Antibody variants against a Streptomyces antibiotic biosynthesis monooxygenase family protein

Target sequence: MALTRLITAAFDVDGPERQRSFTDAVIAAQPKEGGHPGAISAHFLHSADGGRVLLYTEWTSIEAHQEAAEAGHHDKGHEIFAATPGVRPTGGGRYHLHRSLPLPRP

Starting antibody Fv, numbered sequentially along each chain: VH: QVQLVQSGAEVKKPGSSVKVSCKASGGTSSSIAVSWVRQAPGQGLEWMGRIIDVFDELNYAQKFQGRVTITADKSTSTAYMELSSLRSEDTAVYYCARPLSLLDFNRFAPHYWGQGTLVTVSS VL: DIQMTQSPSSVSASVGDRVTITCRASQGIGDNLAWYQQTPGKAPKLLIYAADLLKSGVPSRFSGSGSGTDFTLTISSLQPEDFATYYCQQNLIYPLTFGPGTKVDIK

The two are predicted to dock like this:
């Protein structure tokens, strides 16, 4: 039975160069080794029009995400935003998987 | 560990101004994200305004618009709140507070609080 | 502005009691709700953010629930250090208003 939780964060950016520099900065700030045991995956998406970024991560629980966020201190977040001016958070959310539906192949 | 240290208590006359400082220490970056909240004696918490420098965000409660000025000095990791045209009802403890992370989905709820600065306005 | 209300304004309770405090927003705020504890003479302390996330180091007897306009803080078994005033705050729409507070006193 899946206990996976998804955490999303969305951002407005001022174009494709900012999409790349911001997501690369967030990726560079991720732990190389010894990540939180409840962290499953991280996904870094650029909108096709160049104006948005969507980050989403999978966790074994919301508490695991909270523990990881609290352990990381907020210095890295401030440094990332300082290095990538014009990025604005637009929201985020917490989700649990209701259902995965594999679609039939032709 | 982030700590917020505020300037000391002040006694002011009506009509004057006060400027309270809030310095972050404990290895944080020079970026400033600070809310100001006050509490009159025996009363509840009252939100005054917030500055988030990396988002060019500065917002004041309408009640204080025109009397409050919130600023930041990145070189010293210090935020300031100045309240002018002081009245006796401005007697309160003034707190600064900052969020844990600007990358979180949770709209920057303040996790760290300063010790408070008592401002007394009396004749 | 979003008006925040709390109920009750005060409650008298004994150690070991279950205490429930409610907070209501005048319009929908999703889960953008925080709960604070304040003991006399001290700064507020964040207990819960995002409506139901317990801040690290806060005892598990504290829990939060709700979304939209109606929110609840529950203390499952009151301890002596829990006698304090509790505030909710919405953090979605400026100004980021606090509720008026709920005082939890010794019976």
């Amino acid at each position: 039975m899946a206990l996976t939780r998804l955490i999303t964060a969305a951002f407005d950016v001022d174009g494709p160069e900012r999409q790349r520099s911001f997501t690369d900065a967030v990726i560079a700030a991720q732990p190389k080794e010894g990540g939180h045991p409840g962290a499953i995956s991280a996904h870094f998406l650029h909108s096709a029009d160049g104006g948005r970024v969507l980050l989403y991560t999978e966790w074994t629980s919301i508490e695991a995400h909270q523990e990881a966020a609290e352990a990381g201190h907020h210095d890295k977040g401030h440094e990332i935003f300082a290095a990538t001016p014009g990025v604005r958070p637009t929201g985020g959310g917490r989700y649990h998987l209701h259902r995965s539906l594999p679609l039939p192949r032709p | 560990q982030v700590q917020l240290v505020q300037s000391g208590a002040e006694v002011k006359k009506p009509g004057s101004s006060v400027k309270v400082s809030c310095k972050a220490s404990g290895g944080t970056s020079s970026s400033i994200a600070v809310s100001w909240v006050r509490q009159a004696p025996g009363q509840g918490l009252e939100w005054m305004g917030r500055i988030i420098d990396v988002f060019d965000e500065l917002n004041y409660a309408q009640k204080f618009q025109g009397r409050v000025t919130i600023t930041a000095d990145k070189s010293t990791s210090t935020a300031y709140m100045e309240l002018s045209s002081l009245r006796s009802e401005d007697t309160a403890v003034y707190y600064c507070a900052r969020p844990l992370s600007l990358l979180d989905f949770n709209r920057f709820a303040p996790h760290y609080w300063g010790q408070g600065t008592l401002v007394t306005v009396s004749s | 502005d979003i008006q925040m209300t709390q109920s009750p304004s005060s409650v008298s309770a004994s150690v070991g009691d279950r205490v429930t405090i409610t907070c209501r927003a005048s319009q929908g705020i999703g889960d953008n709700l925080a709960w604070y504890q304040q003991t006399p003479g001290k700064a507020p302390k964040l207990l819960i953010y995002a409506a139901d996330l317990l801040k690290s180091g806060v005892p598990s007897r504290f829990s939060g629930s709700g979304s939209g306009t109606d929110f609840t803080l529950t203390i499952s078994s009151l301890q002596p250090e829990d006698f304090a005033t509790y505030y909710c705050q919405q953090n979605l729409i400026y100004p980021l208003t606090f509720g008026p507070g709920t005082k939890v006193d010794i019976k």

All structures and outcomes here are computed predictions, without experimental confirmation.

1. Q: How do heavy-chain F55L, L100P and F105I compare with the starting design, the initial baseline? A: The variant underperforms in silico. Leu55 loses the packing and backbone hydrogen bond to target Arg88, Pro100 leaves target Ala69 and Glu70, and Ile105 gives up target Ile7, His65, Gly92 and Arg94. Any of these losses could contribute.

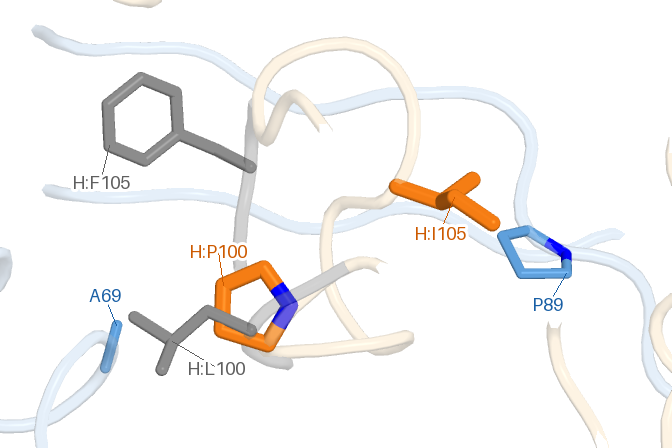
Heavy-chain F105I and L100P near target Ala69 and Pro89, with the old binder overlaid on the new pose (old side chains gray, new orange, target blue). The close-ups each come from a single predicted structure, whose polar contacts are dashed; the discussion ignores those that don't recur across predictions.

2. Q: What if heavy-chain F55L comes with heavy-chain T28K and light-chain L54N? A: The result is level in silico, and the baseline stays. Leu55 again loses target Arg88, while Lys28 gains a backbone hydrogen bond to target Asp75, perhaps compensating. Asn54 keeps the bond to target Gln66, which needs only its backbone.

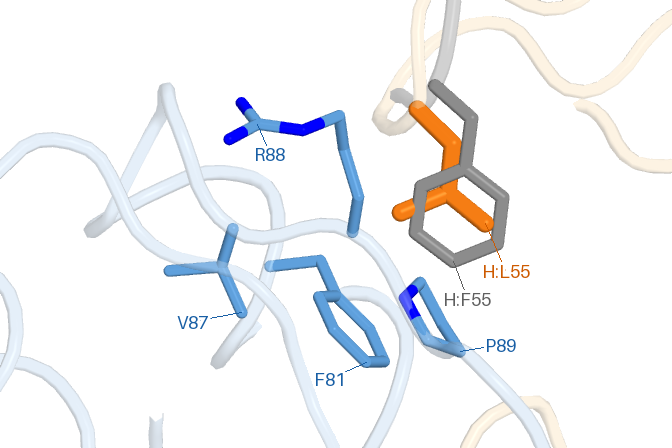
Heavy-chain F55L beside target Phe81, Arg88 and Pro89.

3. Q: What follows from heavy-chain E57A and R107S with light-chain A50N? A: In silico, they underperform. The shortened heavy-chain residues lose glancing contacts with target Arg88, Thr90 and Gly91, while Asn50 retains its backbone bond to target Arg94. The cost may be indirect, since heavy-chain Phe105 slips off target Ile7 and Arg94.

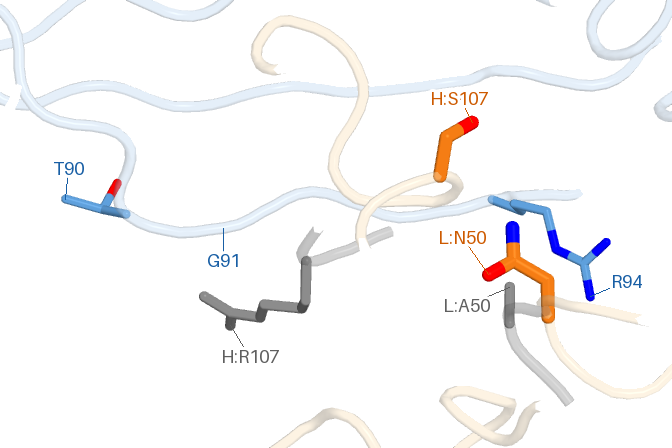
Light-chain A50N and heavy-chain R107S near target Thr90, Gly91 and Arg94.

4. Q: How do heavy-chain G27D and D104A fare with light-chain D52S? A: This set underperforms in silico. Ser52 cannot keep aspartate's salt bridge to target Arg94, a plausible cause. Ala104 also loses a faint contact with target His65, and Asp27 only grazes target His74.

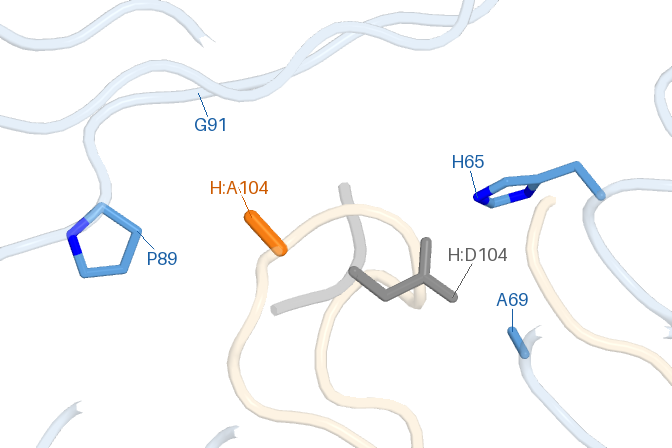
Heavy-chain D104A near target His65, Ala69, Pro89 and Gly91.

5. Q: What about heavy-chain T28S and L103M with light-chain L54V? A: The variant outperforms in silico and becomes the baseline. Met103 keeps target Gly77 and Phe81 and also reaches Phe22, suggesting that a longer, flexible hydrophobic side chain suits this pocket. Ser28 brushes target Glu79, Val54 preserves the backbone bond to target Gln66, and light-chain Tyr49 gains contact with target Glu70. No mutation can be credited alone.

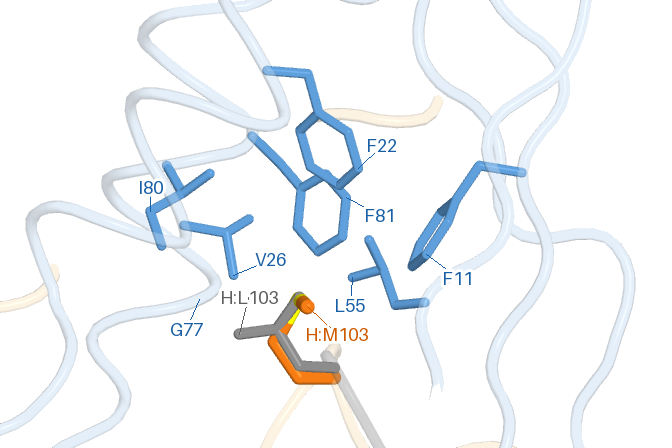
Heavy-chain L103M among target Phe11, Phe22, Gly77 and Phe81.

6. Q: How does this baseline respond to heavy-chain V54I with light-chain Y49W and L53R? A: The variant underperforms it by a wide margin in silico. Arg53 puts a positive charge beside target Arg94, and Trp49 loses tyrosine's hydrogen bonds to target Gln66 and Glu70. Ile54 still covers target Phe81 and Ala82, so the light-chain mutations seem likelier causes.

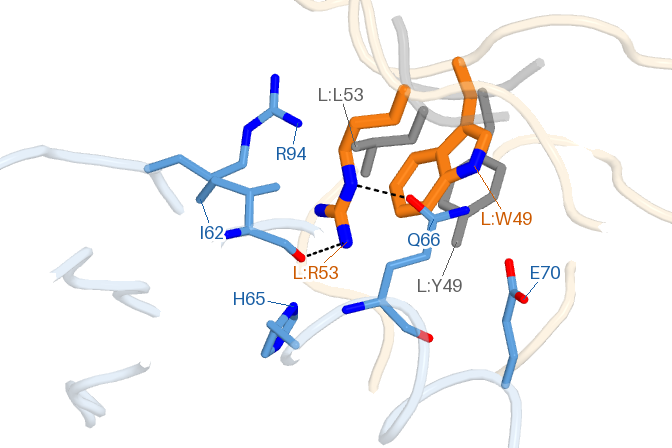
Light-chain L53R and Y49W near target Gln66, Glu70 and Arg94.

7. Q: What do heavy-chain S29E and L102I with light-chain D31W do? A: They underperform in silico. Ile102 still lies against target His78 and Phe81, but Glu29 leaves that histidine and Trp31 forfeits the salt bridge to target Arg94. Aromatic bulk appears a poor substitute for the charge.

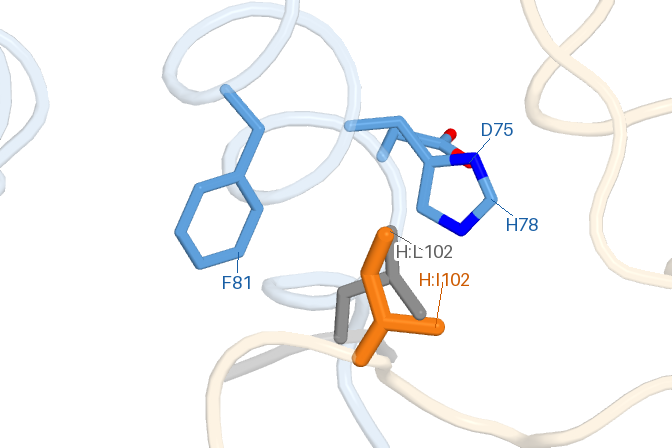
Heavy-chain L102I beside target Asp75, His78 and Phe81.

8. Q: What results from heavy-chain L102T with light-chain D31E and A50W? A: In silico, the combination underperforms. Glu31 preserves the salt bridge to target Arg94 and Trp50 adds packing there, but the pose shifts. The smaller, polar Thr102 no longer rests on target His78 and Phe81, which may outweigh that gain.

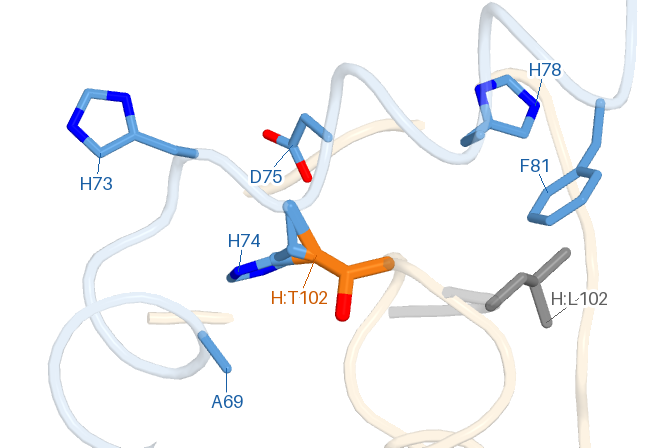
Heavy-chain L102T near target Asp75, His78 and Phe81.

9. Q: Where do heavy-chain A33D and L100K with light-chain L92N land? A: They roughly tie in silico and are not retained. Asp33 hydrogen-bonds to target His78 as heavy-chain Ser31 stops doing so, possibly an even trade. Lys100 adds a bond to the backbone of target Glu70 without evident benefit, and Asn92 makes no lasting contact.

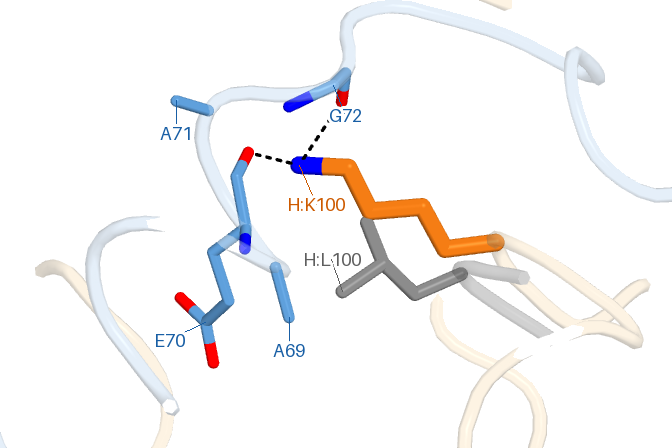
Heavy-chain L100K beside target Ala69, Glu70 and Ala71.

10. Q: What is the effect of heavy-chain M103R and R107G with light-chain Y49I? A: The variant underperforms in silico. Arg103 abandons target Phe22, Gly77 and Phe81, probably because burying a charge among aromatic rings is costly. Ile49 also loses the hydrogen bonds to target Gln66 and Glu70, while position 107 has no stable contact either way.

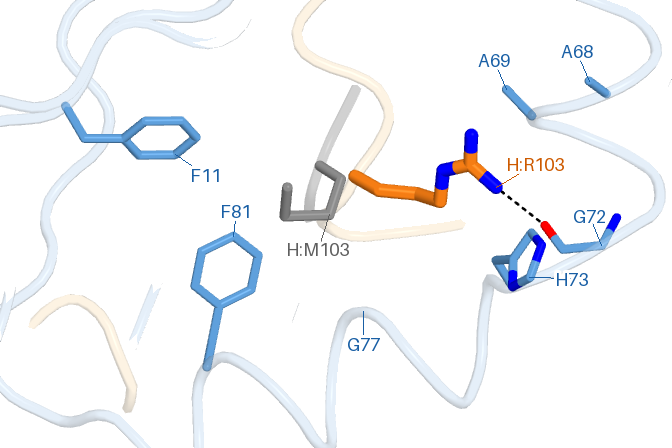
Heavy-chain M103R with target Ala69, Gly72, Gly77 and Phe81.

11. Q: How does heavy-chain S101K fare with light-chain Y49S and A50Q? A: The variant matches the baseline in silico and does not replace it. Ser49 lets go of target Gln66 and Glu70, but light-chain Lys55 forms a salt bridge to that glutamate. Lys101 bonds to the target backbone at Ala71 and Gly72, and Gln50 leans on target Arg94. These gains may offset the missing tyrosine.

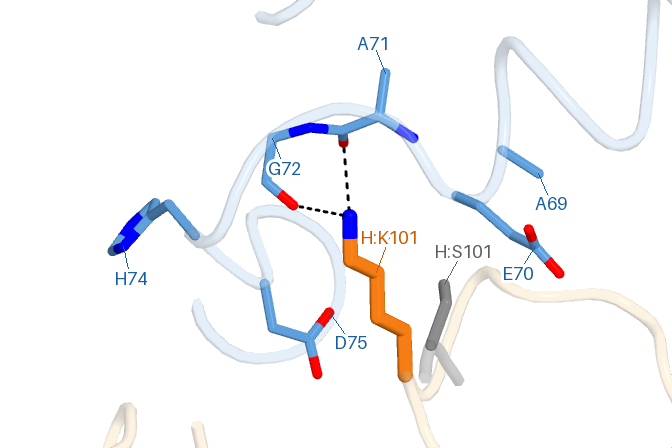
Heavy-chain S101K near target Ala71, Gly72 and Asp75.

12. Q: What happens with heavy-chain V54K and S101R plus light-chain Y49K? A: They underperform severely in silico. No reliable pose emerges, so contacts cannot explain the result. One possibility is that charged Lys54 is ill suited to valine's nonpolar site on target Phe81 and Ala82.

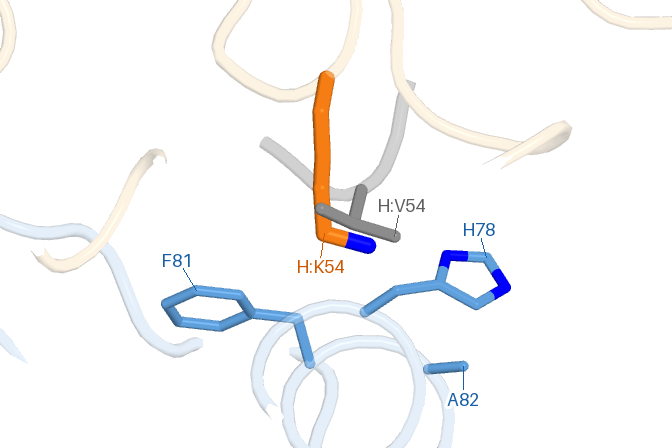
Heavy-chain V54K with target His78, Phe81 and Ala82.

13. Q: How do heavy-chain S31E and light-chain D31Y and L53I compare? A: In silico, they underperform the baseline. Heavy-chain Glu31 loses the hydrogen bond to target His78, and light-chain Tyr31 trades the salt bridge to target Arg94 for packing. Ile53 extends to target Ile62 and Arg94, apparently too little to repay the polar losses.

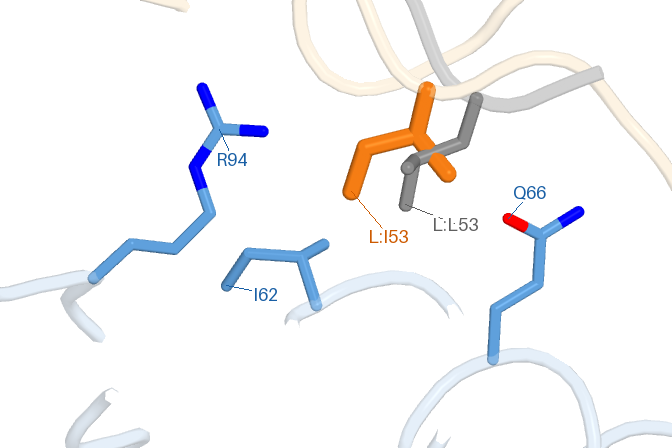
Light-chain L53I among target Ile62, Gln66 and Arg94.

14. Q: What comes of heavy-chain F55S and R98H with light-chain S56A? A: This variant underperforms in silico. Little Ser55 loses target Phe81, Pro89 and the backbone bond to Arg88. That seems the likeliest cost, since residue 98 only skims target His78 before and after, and Ala56 keeps its backbone bond to target Glu70.

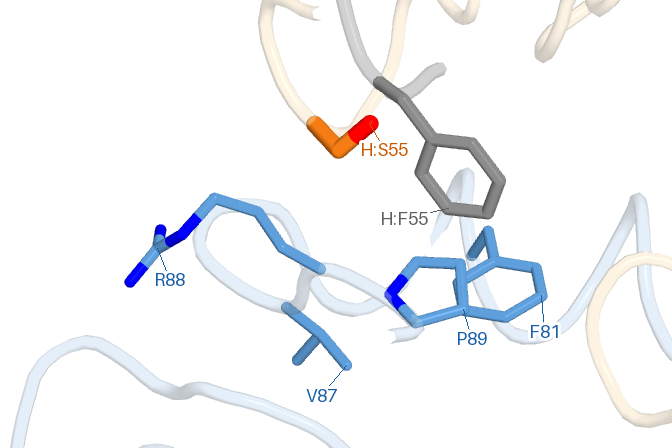
Heavy-chain F55S beside target Phe81, Arg88 and Pro89.

15. Q: What about heavy-chain R98Y and F105I with light-chain Y94L? A: Together they outperform in silico, giving a new baseline. Where arginine merely grazes target His78, Tyr98 packs against it and hydrogen-bonds to it. Ile105 moves from target Ile7, His65 and Gly92 to the strand at Pro89, Thr90 and Gly91, and Leu94 stays off the interface. Tyr98 is a plausible contributor, since F105I also appears in underperforming variant 1, but its effect is not isolated.

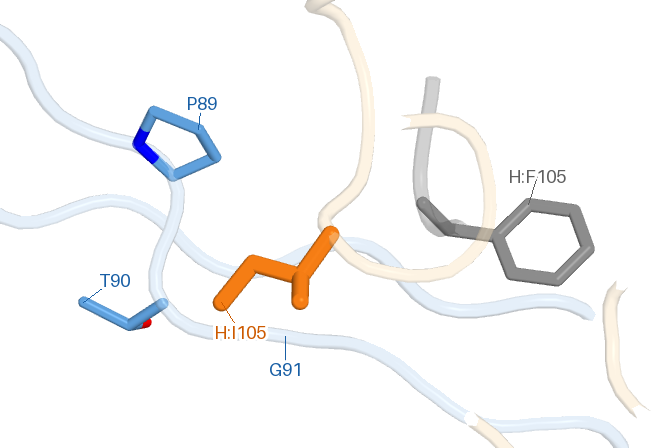
Heavy-chain F105I near target Pro89, Thr90 and Gly91, with the old binder overlaid on the new pose.

16. Q: How do heavy-chain G27L, S30F and S101W fare? A: They underperform in silico. Trp101 exchanges a hydrogen bond to target Asp75 for packing on target Phe81, Phe30 leaves target Glu79, and Leu27 finds no partner. The pose shifts, perhaps from added bulk, and heavy-chain Ser31 and Tyr98 lose their bonds to target His78.

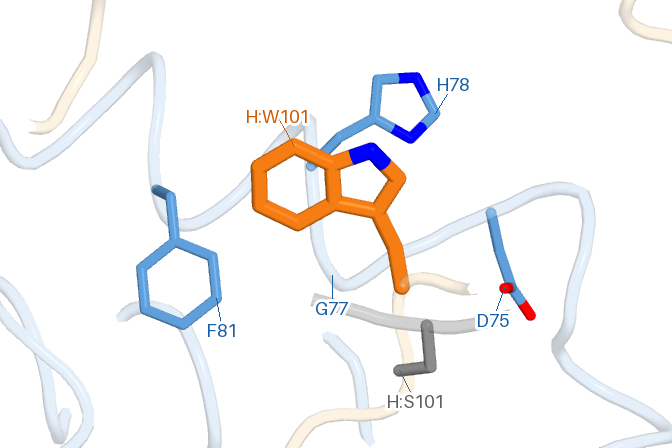
Heavy-chain S101W near target Asp75, His78 and Phe81.

17. Q: What follows from heavy-chain V54T and F55V with light-chain K55V? A: In silico, the variant underperforms by a large margin. Thr54 keeps its packing, but heavy-chain Val55 loses target Phe81 and the backbone bond to target Arg88, whose salt bridge with heavy-chain Glu57 also breaks. Light-chain Val55 gives up the salt bridge to target Glu70. The losses probably compound.

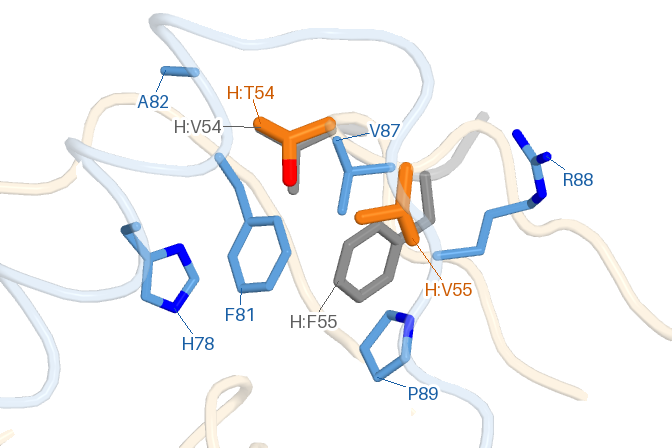
Heavy-chain F55V and V54T near target Phe81, Ala82, Arg88 and Pro89.

The best design is variant 15, which far outperforms the start in silico. It carries heavy-chain T28S, R98Y, L103M and F105I, with light-chain L54V and Y94L.

Final sequence: VH: QVQLVQSGAEVKKPGSSVKVSCKASGGSSSSIAVSWVRQAPGQGLEWMGRIIDVFDELNYAQKFQGRVTITADKSTSTAYMELSSLRSEDTAVYYCAYPLSLMDINRFAPHYWGQGTLVTVSS VL: DIQMTQSPSSVSASVGDRVTITCRASQGIGDNLAWYQQTPGKAPKLLIYAADLVKSGVPSRFSGSGSGTDFTLTISSLQPEDFATYYCQQNLILPLTFGPGTKVDIK

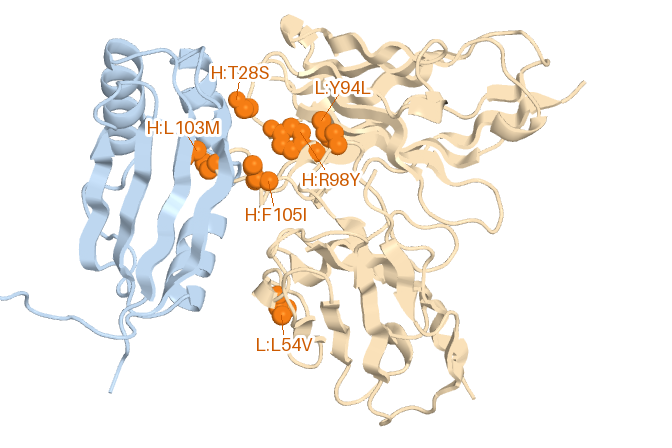
The final complex, with the target pale blue, the binder pale orange and the mutated side chains as orange spheres.

Because the mutations come in groups, preferences at single positions are inferences. The predictions favor hydrophobic cover for target Phe81 from heavy-chain Val54, Phe55, Leu102 and Met103, with heavy-chain Ile105 along the nearby target strand. They also favor heavy-chain hydrogen bonders: Tyr98 and Ser31 at target His78, and Ser101 at target Asp75.

On the light chain, the predictions favor acidic residues at 31 and 52 facing target Arg94, and Tyr49 and Lys55 around target Glu70, although Tyr49 appears replaceable when other contacts compensate. Light-chain position 54 bonds through its backbone and accepts several side chains.

The predictions disfavor a positive charge at light-chain 53 or heavy-chain 54 and 103, small side chains at heavy-chain 55 and 102, bulky residues together at heavy-chain 27, 30 and 101, and loss of either salt bridge to target Arg94.